Side-chain replacements in a nanobody against an antibiotic biosynthesis monooxygenase

The starting design is a 125-residue nanobody that rests its three CDR loops against a strand and neighbouring helices of an antibiotic biosynthesis monooxygenase from Eubacteriales. All structures and outcomes here are computed predictions, not laboratory measurements.

Target sequence: MITINVLLKVKAEKEQDYLAFLDDMVQKSRQDDGCLFYDHFRNVKHHNEYIIVENWADDESVEKHNQTTHLKTFLEKIPAYLEEEIVLKISRS

Starting nanobody: QVQLVESGGGLVQAGGSLRLSCAASGRTSGIAVMGWFRQAPGKEREFVAAIGWYWGLTYYADSVKGRFTISRDNAKNTVYLQMNSLKPEDTAVYYCAAAEELRWRSFPPEYFDYWGQGTQVTVSS

In silico complex, binder last:
């Protein structure tokens, strides 16, 4: 199992558009082959900070996800919503 | 703990090619990015290239774009740097580095958790 945590710090003035963009990304990603978990959470103490938590069955599932249009669109558009660069953490179990 | 071991350095004439390898061992399951830095005598360590493990993203310093290619062999936990059209300015100690966090488009040395011992590349005119 592959666990991916994506940490995002969002510009306050862009937050509403960001949330709509992320809802679409989450719904599409949950349908990808080998997706075991995919959801988006907000930091209760720091309101502009978010995390995507992802669980994938294996490396092949992650590679297929990497080729999807919705991930490519996410990588292209997400910088415009953020105060800081994305931080990504990965683990295997 | 992760150990990184570089190989493939040496002496080459300008215009020539070398391929560096970096083998990762130990607790490699948490690595999100691997890459290469270089340091010439009396200079600060500078970013050369990096490869992200899961989004398939590669990154290059402007000074090496089009000449250097970073790649990965997943079966061997090994990252390669193919260096073509080498110039005397490429002379440096090349260090392999790895991090448990990928910070998109940002590669200062302090973001990397693990470092190799370095391999010398010397490009003669």
């Amino acid at each position: 199992m592959i666990t991916i945590n994506v940490l995002l710090k969002v510009k306050a003035e862009k937050e509403q558009d960001y949330l709509a963009f992320l809802d679409d990304m989450v719904q599409k990603s949950r349908q990808d082959d080998g997706c075991l978990f995919y959801d988006h959470f907000r930091n209760v103490k720091h309101h502009n900070e978010y995390i995507i938590v992802e669980n994938w069955a294996d490396d092949e599932s992650v590679e297929k996800h990497n080729q999807t249009t919705h991930l490519k669109t996410f990588l292209e558009k997400i910088p415009a919503y953020l105060e800081e660069e994305i931080v990504l953490k990965i683990s295997r179990s | 703990q992760v150990q990184l071991v570089e190989s493939g350095g040496g002496l080459v004439q300008a215009g020539g090619s070398l391929r560096l390898s970096c083998a990762a061992s130990g607790r490699t399951s948490g690595i999100a990015v691997m890459g290469w830095f270089r340091q010439a005598p009396g200079k600060e360590r500078e970013f050369v290239a990096a490869i992200g493990w899961y989004w398939g993203l590669t990154y290059y310093a402007d000074s090496v774009k089009g000449r250097f290619t970073i790649s990965r062999d997943n079966a061997k936990n090994t990252v390669y740097l193919q260096m073509n059209s080498l110039k005397p300015e490429d002379t440096a100690v090349y260090y392999c580095a790895a991090a448990e966090e990928l910070r998109w488009r940002s590669f200062p040395p302090e973001y990397f958790d693990y470092w190799g011992q370095g391999t010398q590349v010397t490009v003669s005119s």

Numbering runs sequentially along each chain, without an antibody scheme. In CDR1, Ser29 and Ala32 touch the target's Arg92 and Ile90. In CDR2, Tyr54 lies against target Val62 and Ile90, and Trp55 against Val6, Leu75, Ile86 and Leu88. CDR3 follows the target from Glu85 to Lys89, with backbone hydrogen bonds from Leu102, Trp104 and Arg105 and a salt bridge from Glu101.

Each mutant is built on, and compared with, the best design so far, called the template. Replaced residues are always the nanobody's, and the partners they contact are the target's.

1. Is Ser106→Phe predicted to enhance affinity, reduce it or leave it unchanged? Result: About unchanged. Both side chains only graze target Glu85, so the ring finds little to cover. The nanobody's Tyr54 loses its backbone hydrogen bond to target Asn66 without evident cost. The template stays.

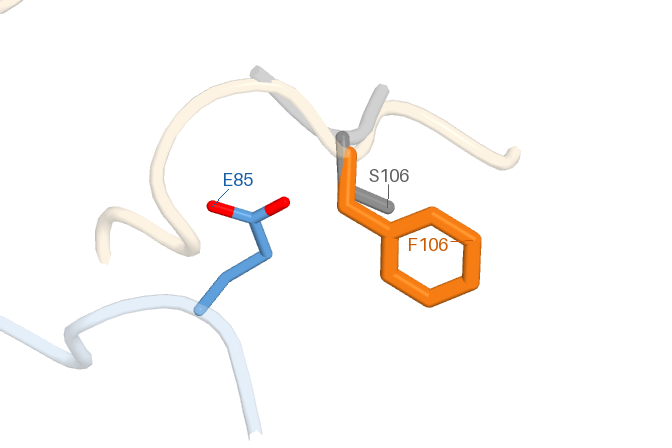
Ser106→Phe beside Glu85, with the old side chain gray, the new one orange and target residues blue. Only one of the repeated predictions is pictured each time, with dashes for its possible hydrogen bonds; the text follows the consensus of the predictions, so the two can differ.

2. Is the mutant with Trp55→Gly, Arg103→Lys and Ser106→Thr predicted to bind better, worse or the same? Result: Worse, with no reliable placement on the target. Glycine removes the ring that covered a hydrophobic patch, a plausible cause, but Arg103, which lay against target Val87, and Ser106 change too.

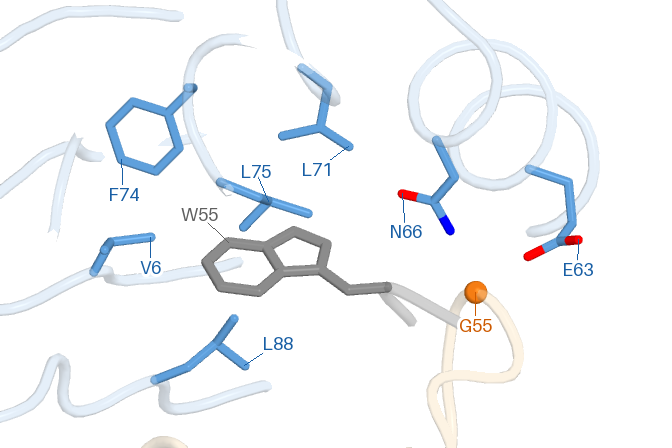
Trp55→Gly, laid onto the earlier pose, with target Val6, Leu75 and Leu88.

3. Are Ala32→Val, Glu101→Ser and Ser106→Asn together a predicted upgrade? Result: No, a downgrade, and the binding position becomes uncertain. Serine cannot make Glu101's salt bridge to target Lys89, and valine may crowd Ile90. Neither effect is isolated.

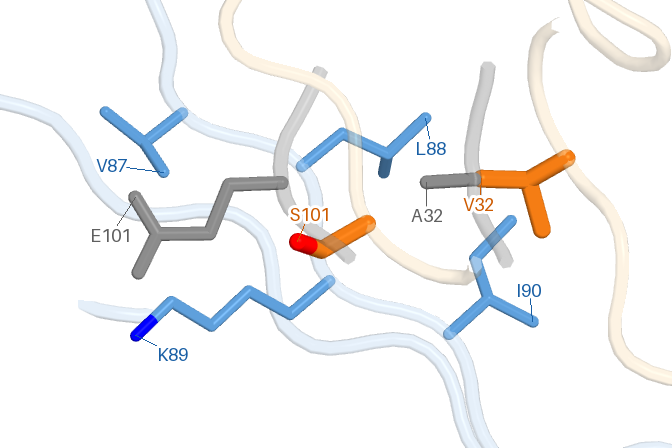
Glu101→Ser and Ala32→Val with target Val87, Leu88, Lys89 and Ile90.

4. Do Trp55→Ser, Arg105→Asn and Ser106→Lys upgrade the template's predicted binding? Result: No, they are a large downgrade, without a dependable pose. A small polar serine seems a poor match for target Val6, Leu75 and Leu88, though the two replacements near Glu85 may share the blame.

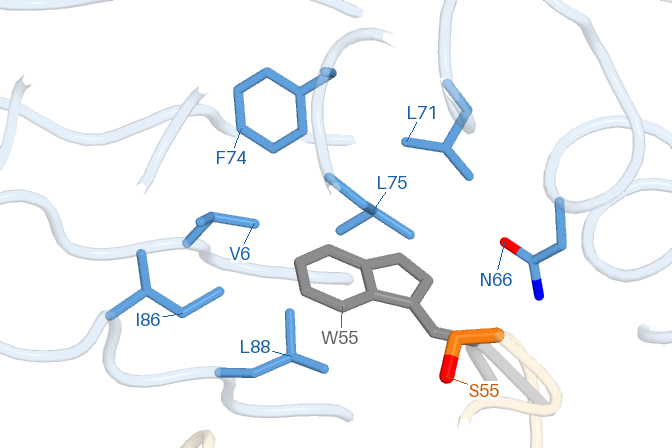
Trp55→Ser with target Val6, Leu75, Ile86 and Leu88.

5. How should Leu102→Glu be categorised for predicted affinity? Result: Strongly affinity-enhancing. This CDR3 position keeps its backbone pairing with target Leu88 and now also packs against it. Nanobody Tyr54 gains contacts with the target's Glu54 and His65, while Trp104 loses its backbone bond to target Ile86. The new charge has no evident partner, so the benefit may come from a resettled interface. Glu102 enters the template.

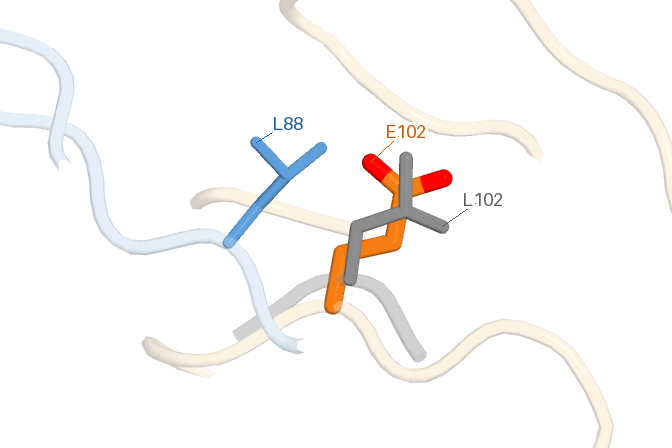
Leu102→Glu beside target Leu88.

6. Is Tyr54→Ile better, worse or the same in modelled binding? Result: Better. Isoleucine gives up tyrosine's hydrogen bonds to target Glu54 and His65 and its packing on Val62 and Leu88. It retains Ile4, Ile90 and the backbone bond to Asn66. A compact hydrophobe may fit these strand residues more comfortably, though the lost contacts alone would not suggest a gain. Ile54 is carried forward.

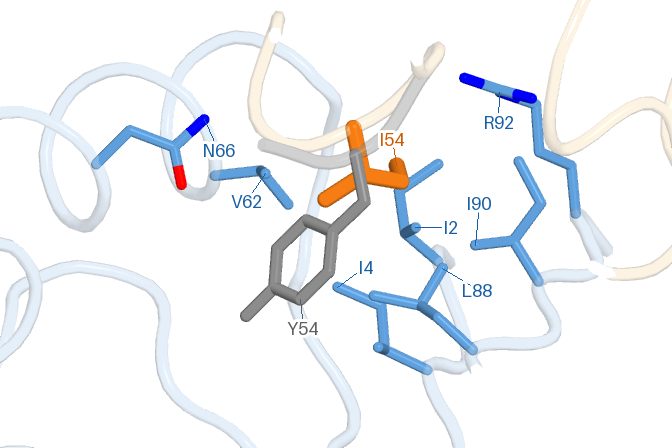
Tyr54→Ile with target Ile4, Val62, Asn66, Leu88 and Ile90.

7. Is Trp55→Ile a predicted upgrade? Result: No, a large downgrade, leaving no trustworthy pose. Tryptophan spans target Val6, Leu71, Leu75 and Leu88. Isoleucine is also hydrophobic but reaches less far, which apparently matters in this template.

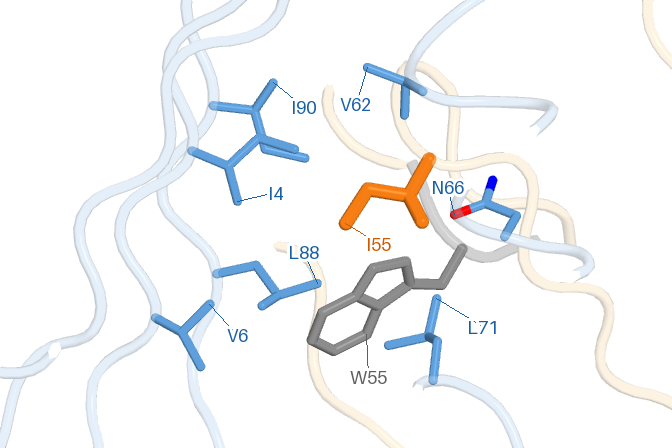
Trp55→Ile with target Val6, Leu71 and Leu88.

8. Are Gly52→Leu, Ile54→Tyr and Glu102→Leu an upgrade over the template for predicted binding? Result: No, a large downgrade, with no settled placement. The last two undo both earlier gains. Gly52 has no steady target contact, but this mutant differs from the start only there, so leucine may disturb CDR2 enough to lose the pose.

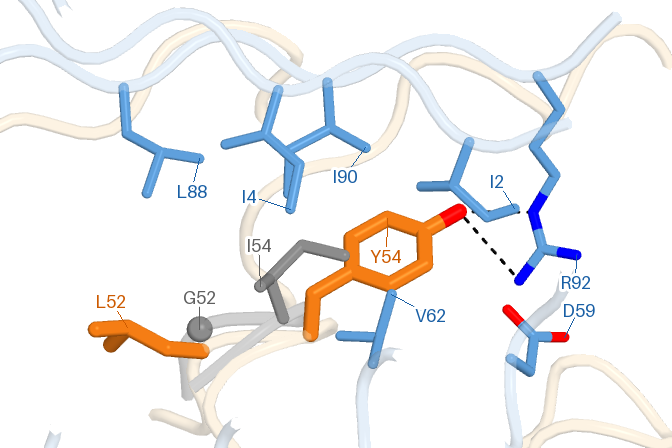
Ile54→Tyr and Gly52→Leu with target Ile4, Val62, Leu88 and Ile90.

9. Is Arg105→Asp predicted to be affinity-enhancing, affinity-reducing or neutral? Result: Affinity-reducing. Arginine's backbone bond to target Glu85 gives way to a negative side chain pressed against that same glutamate. Nanobody Ser106 also loses its hydrogen bonds to Glu85. Repulsion between like charges is the likely cause.

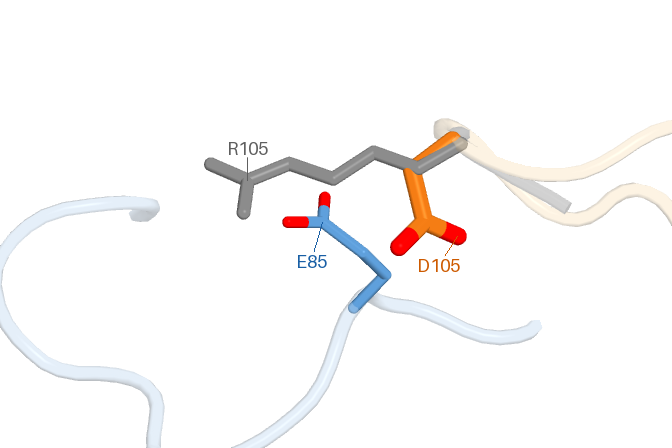
Arg105→Asp beside target Glu85.

10. With Ser29→Asp, Ile54→Leu and Glu102→Ser, is predicted binding better, worse or the same? Result: Far worse. Leu54 adds contact with target Leu88 but loses the backbone bond to Asn66. Ser102 preserves the pairing with Leu88, and Asp29 remains marginal, forming no salt bridge with Arg92. The loss cannot be assigned to one replacement.

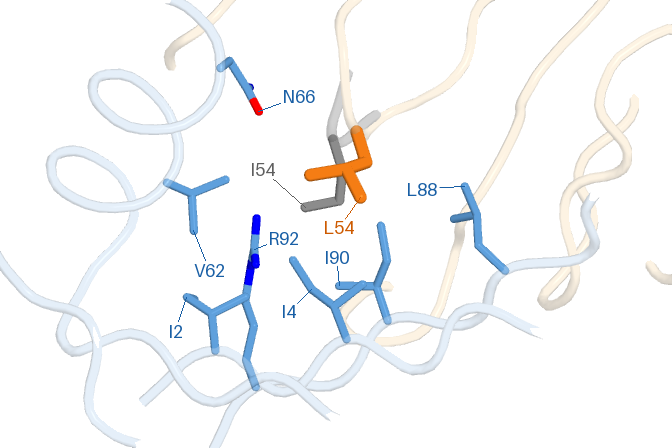
Ile54→Leu with target Ile4, Asn66, Leu88 and Ile90.

11. Is the combination of Ile31→Tyr, Ile54→Thr and Arg105→Ser a predicted upgrade? Result: No, a large downgrade. Tyr31 only brushes target Ile90, and the smaller, polar Thr54 trades Ile90 for Leu88. Ser105 gains a hydrogen bond to Glu85 as its neighbour Ser106 loses one. Poorer coverage of Ile90 may contribute, but the effects are entangled.

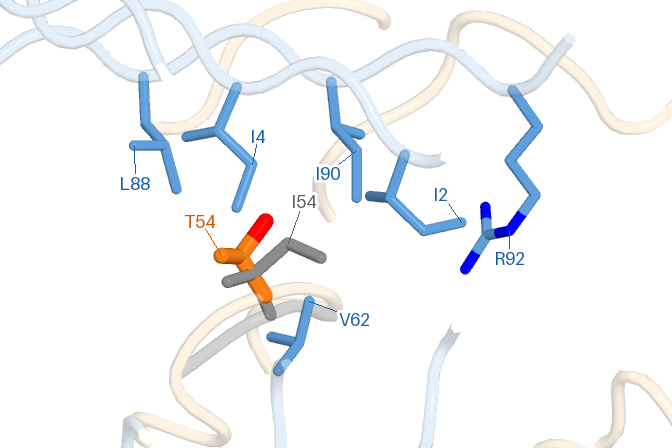
Ile54→Thr with target Ile4, Leu88 and Ile90.

12. Does Glu101→Trp upgrade the template's predicted binding? Result: No, it is a downgrade. The ring keeps target Val87 and Lys89 and adds Leu7 and Leu88. Extra packing does not explain a loss, but an acid may simply suit the positive Lys89 better, even though this template shows no salt bridge there.

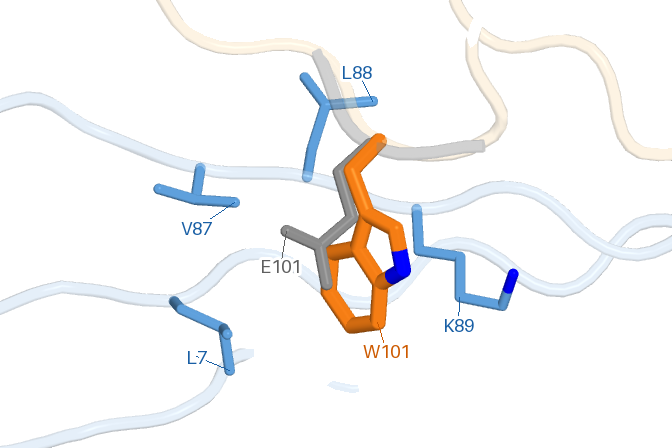
Glu101→Trp with target Leu7, Val87, Leu88 and Lys89.

13. Which category of predicted affinity fits Ile31→Thr? Result: Roughly affinity-neutral. Both residues sit at the fringe in CDR1, scarcely reaching target Ile90, so a small polar group probably has little to disrupt. The template keeps Ile31.

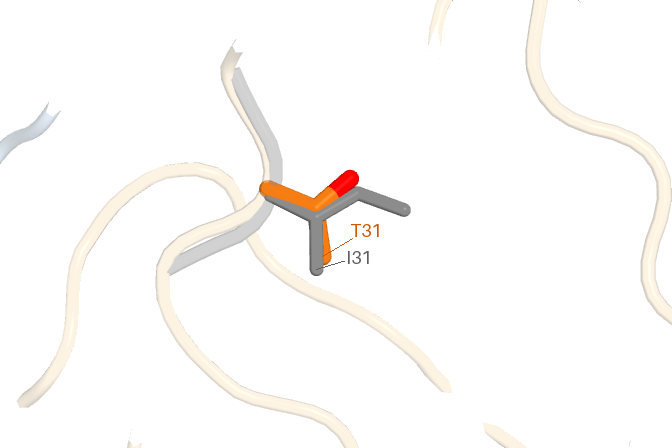
Ile31→Thr, with no target residue near enough to be drawn.

14. Is the Trp55→Val mutant expected to bind better, worse or the same? Result: Far worse, with no credible pose. Valine is shorter still than isoleucine and presumably leaves much of the patch around target Val6, Leu71, Leu75 and Leu88 uncovered.

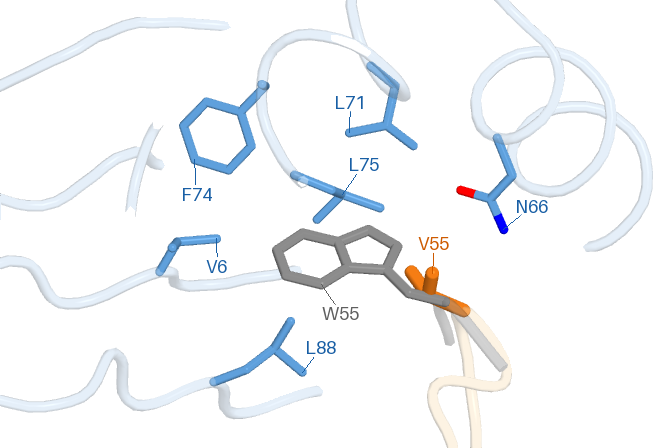
Trp55→Val, laid onto the earlier pose, with target Val6, Leu71, Leu75 and Leu88.

15. Is Ala32→Trp a predicted upgrade? Result: No, a large downgrade. Where alanine hardly touched the target, tryptophan packs against Ile90 and Arg92, but the nanobody shifts. Its Glu101 leaves target Val87 and Lys89, and Glu102 loses the backbone pairing with Leu88. The ring seems to wedge CDR3 off the strand.

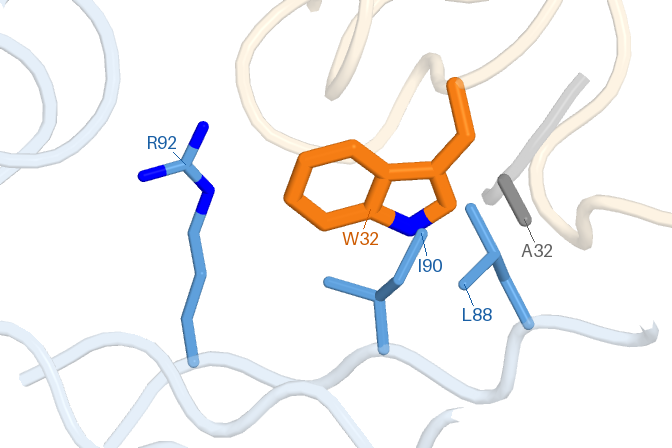
Ala32→Trp with target Leu88, Ile90 and Arg92.

16. Is Ile31→Tyr alone an upgrade over the template for predicted binding? Result: No, a downgrade. Contact with target Ile90 stays faint, so the contacts offer no explanation. The drop is smaller than in mutant 11, suggesting that the other replacements there also cost something.

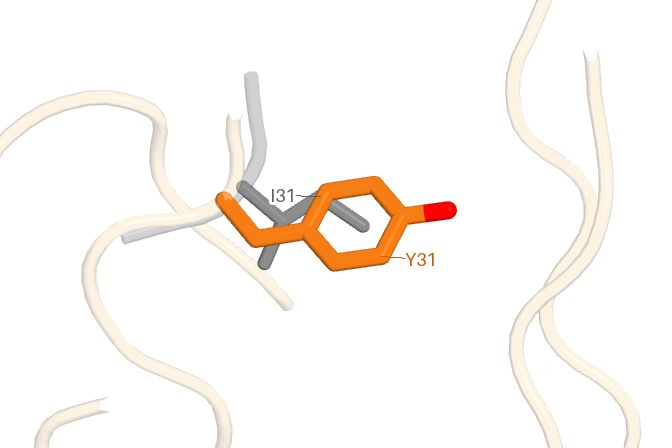
Ile31→Tyr, with no target residue within drawing range.

17. How do Ser29→Val, Ile54→Leu and Trp104→Phe together affect predicted affinity? Result: They reduce it greatly. Val29 gains a backbone bond to target Arg92, and Leu54 adds Leu88 while keeping its bond to Asn66. Phe104 retains only Ile86, losing Leu75, Ile78, Pro79 and the backbone bond to Glu85. Leu54 also appears in mutant 10, making it a suspect, but it is never tested alone.

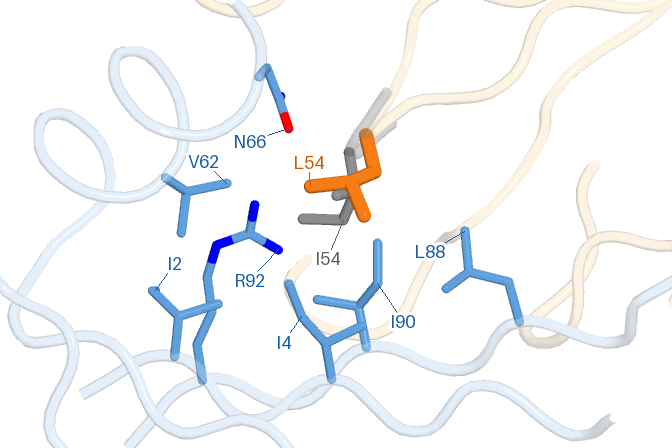
Ile54→Leu with target Ile4, Asn66, Leu88 and Ile90.

18. Is Trp104→Leu better, worse or the same for predicted binding? Result: Better. Leucine also relinquishes target Leu75, Ile78 and Pro79, but keeps both Ile86 and the backbone bond to Glu85. Nanobody Ser29, Ile54 and Glu102 gain packing on target Arg92, Lys89 and Leu88, respectively. Less bulk may let the loops settle along the strand. Leu104 joins the template.

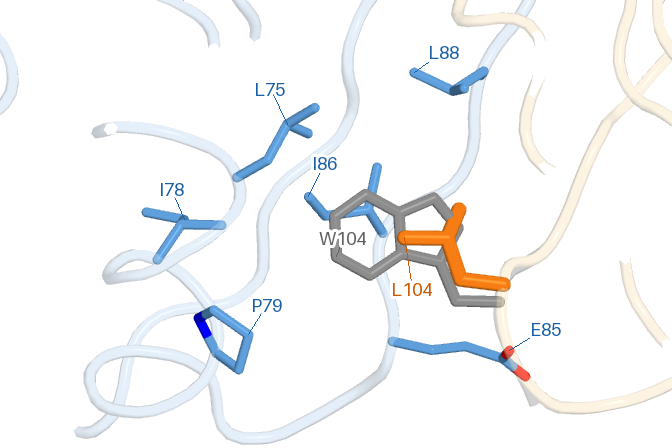
Trp104→Leu with target Leu75, Ile78, Pro79, Glu85 and Ile86.

19. Are Trp53→Leu, Trp55→Ile and Leu104→Val together a predicted upgrade? Result: Yes, an upgrade, and all three are kept. Position 53 loses its faint touch on target Arg92. Ile55 covers less than tryptophan but holds Leu75 and Leu88 and adds a backbone bond to Asn66. Val104 preserves leucine's contacts, and nanobody Arg105 now packs against target Glu85. Since Ile55 fares badly in mutant 7, its fit probably depends on the smaller residues at 53 or 104. No single replacement can take the credit.

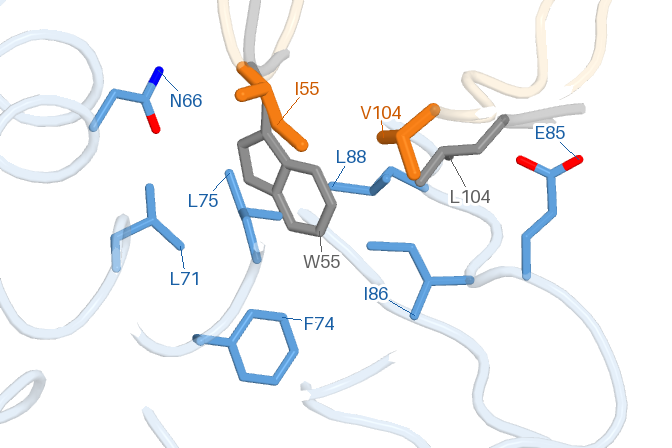
Trp55→Ile and Leu104→Val with target Asn66, Leu75, Glu85, Ile86 and Leu88.

Mutant 19 is the best design overall, with a confidently modelled interface and far better predicted binding than the start. It carries Trp53→Leu, Tyr54→Ile, Trp55→Ile, Leu102→Glu and Trp104→Val.

Final nanobody: QVQLVESGGGLVQAGGSLRLSCAASGRTSGIAVMGWFRQAPGKEREFVAAIGLIIGLTYYADSVKGRFTISRDNAKNTVYLQMNSLKPEDTAVYYCAAAEEERVRSFPPEYFDYWGQGTQVTVSS

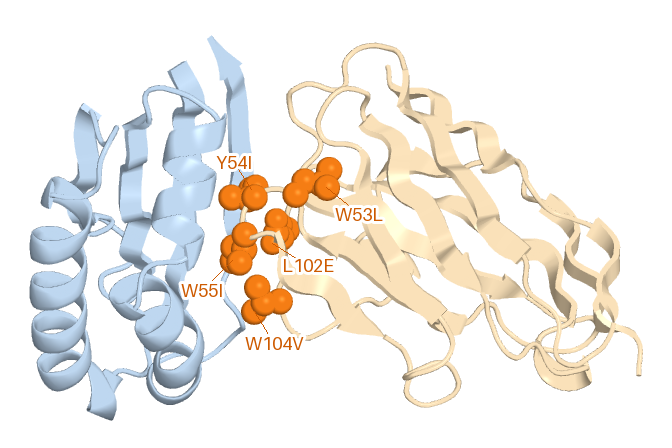
The final complex, with the target pale blue, the nanobody pale orange and side chains that differ from the start as orange spheres.

The predictions favor a binder whose CDR3 lies closely along target residues 85 to 89. On the nanobody, that means Glu101 beside target Lys89, Glu102 backbone-paired with Leu88, Arg103 against Val87, and a modest aliphatic residue at 104 against Ile86. Arg105 and Ser106 hydrogen-bond to target Glu85, where an acid at 105 is disfavored.

In CDR2, the predictions favor isoleucine at 54, covering target Ile4 and Ile90, and a hydrophobe at 55 against Leu75 and Leu88, with backbone bonds to Asn66. Tryptophan is the preferred residue at 55 while Trp53 and Trp104 remain, and isoleucine succeeds only with both made smaller. Large aromatics at nanobody positions 31, 32 and 101 are best avoided, since even those that add contacts lower predicted binding.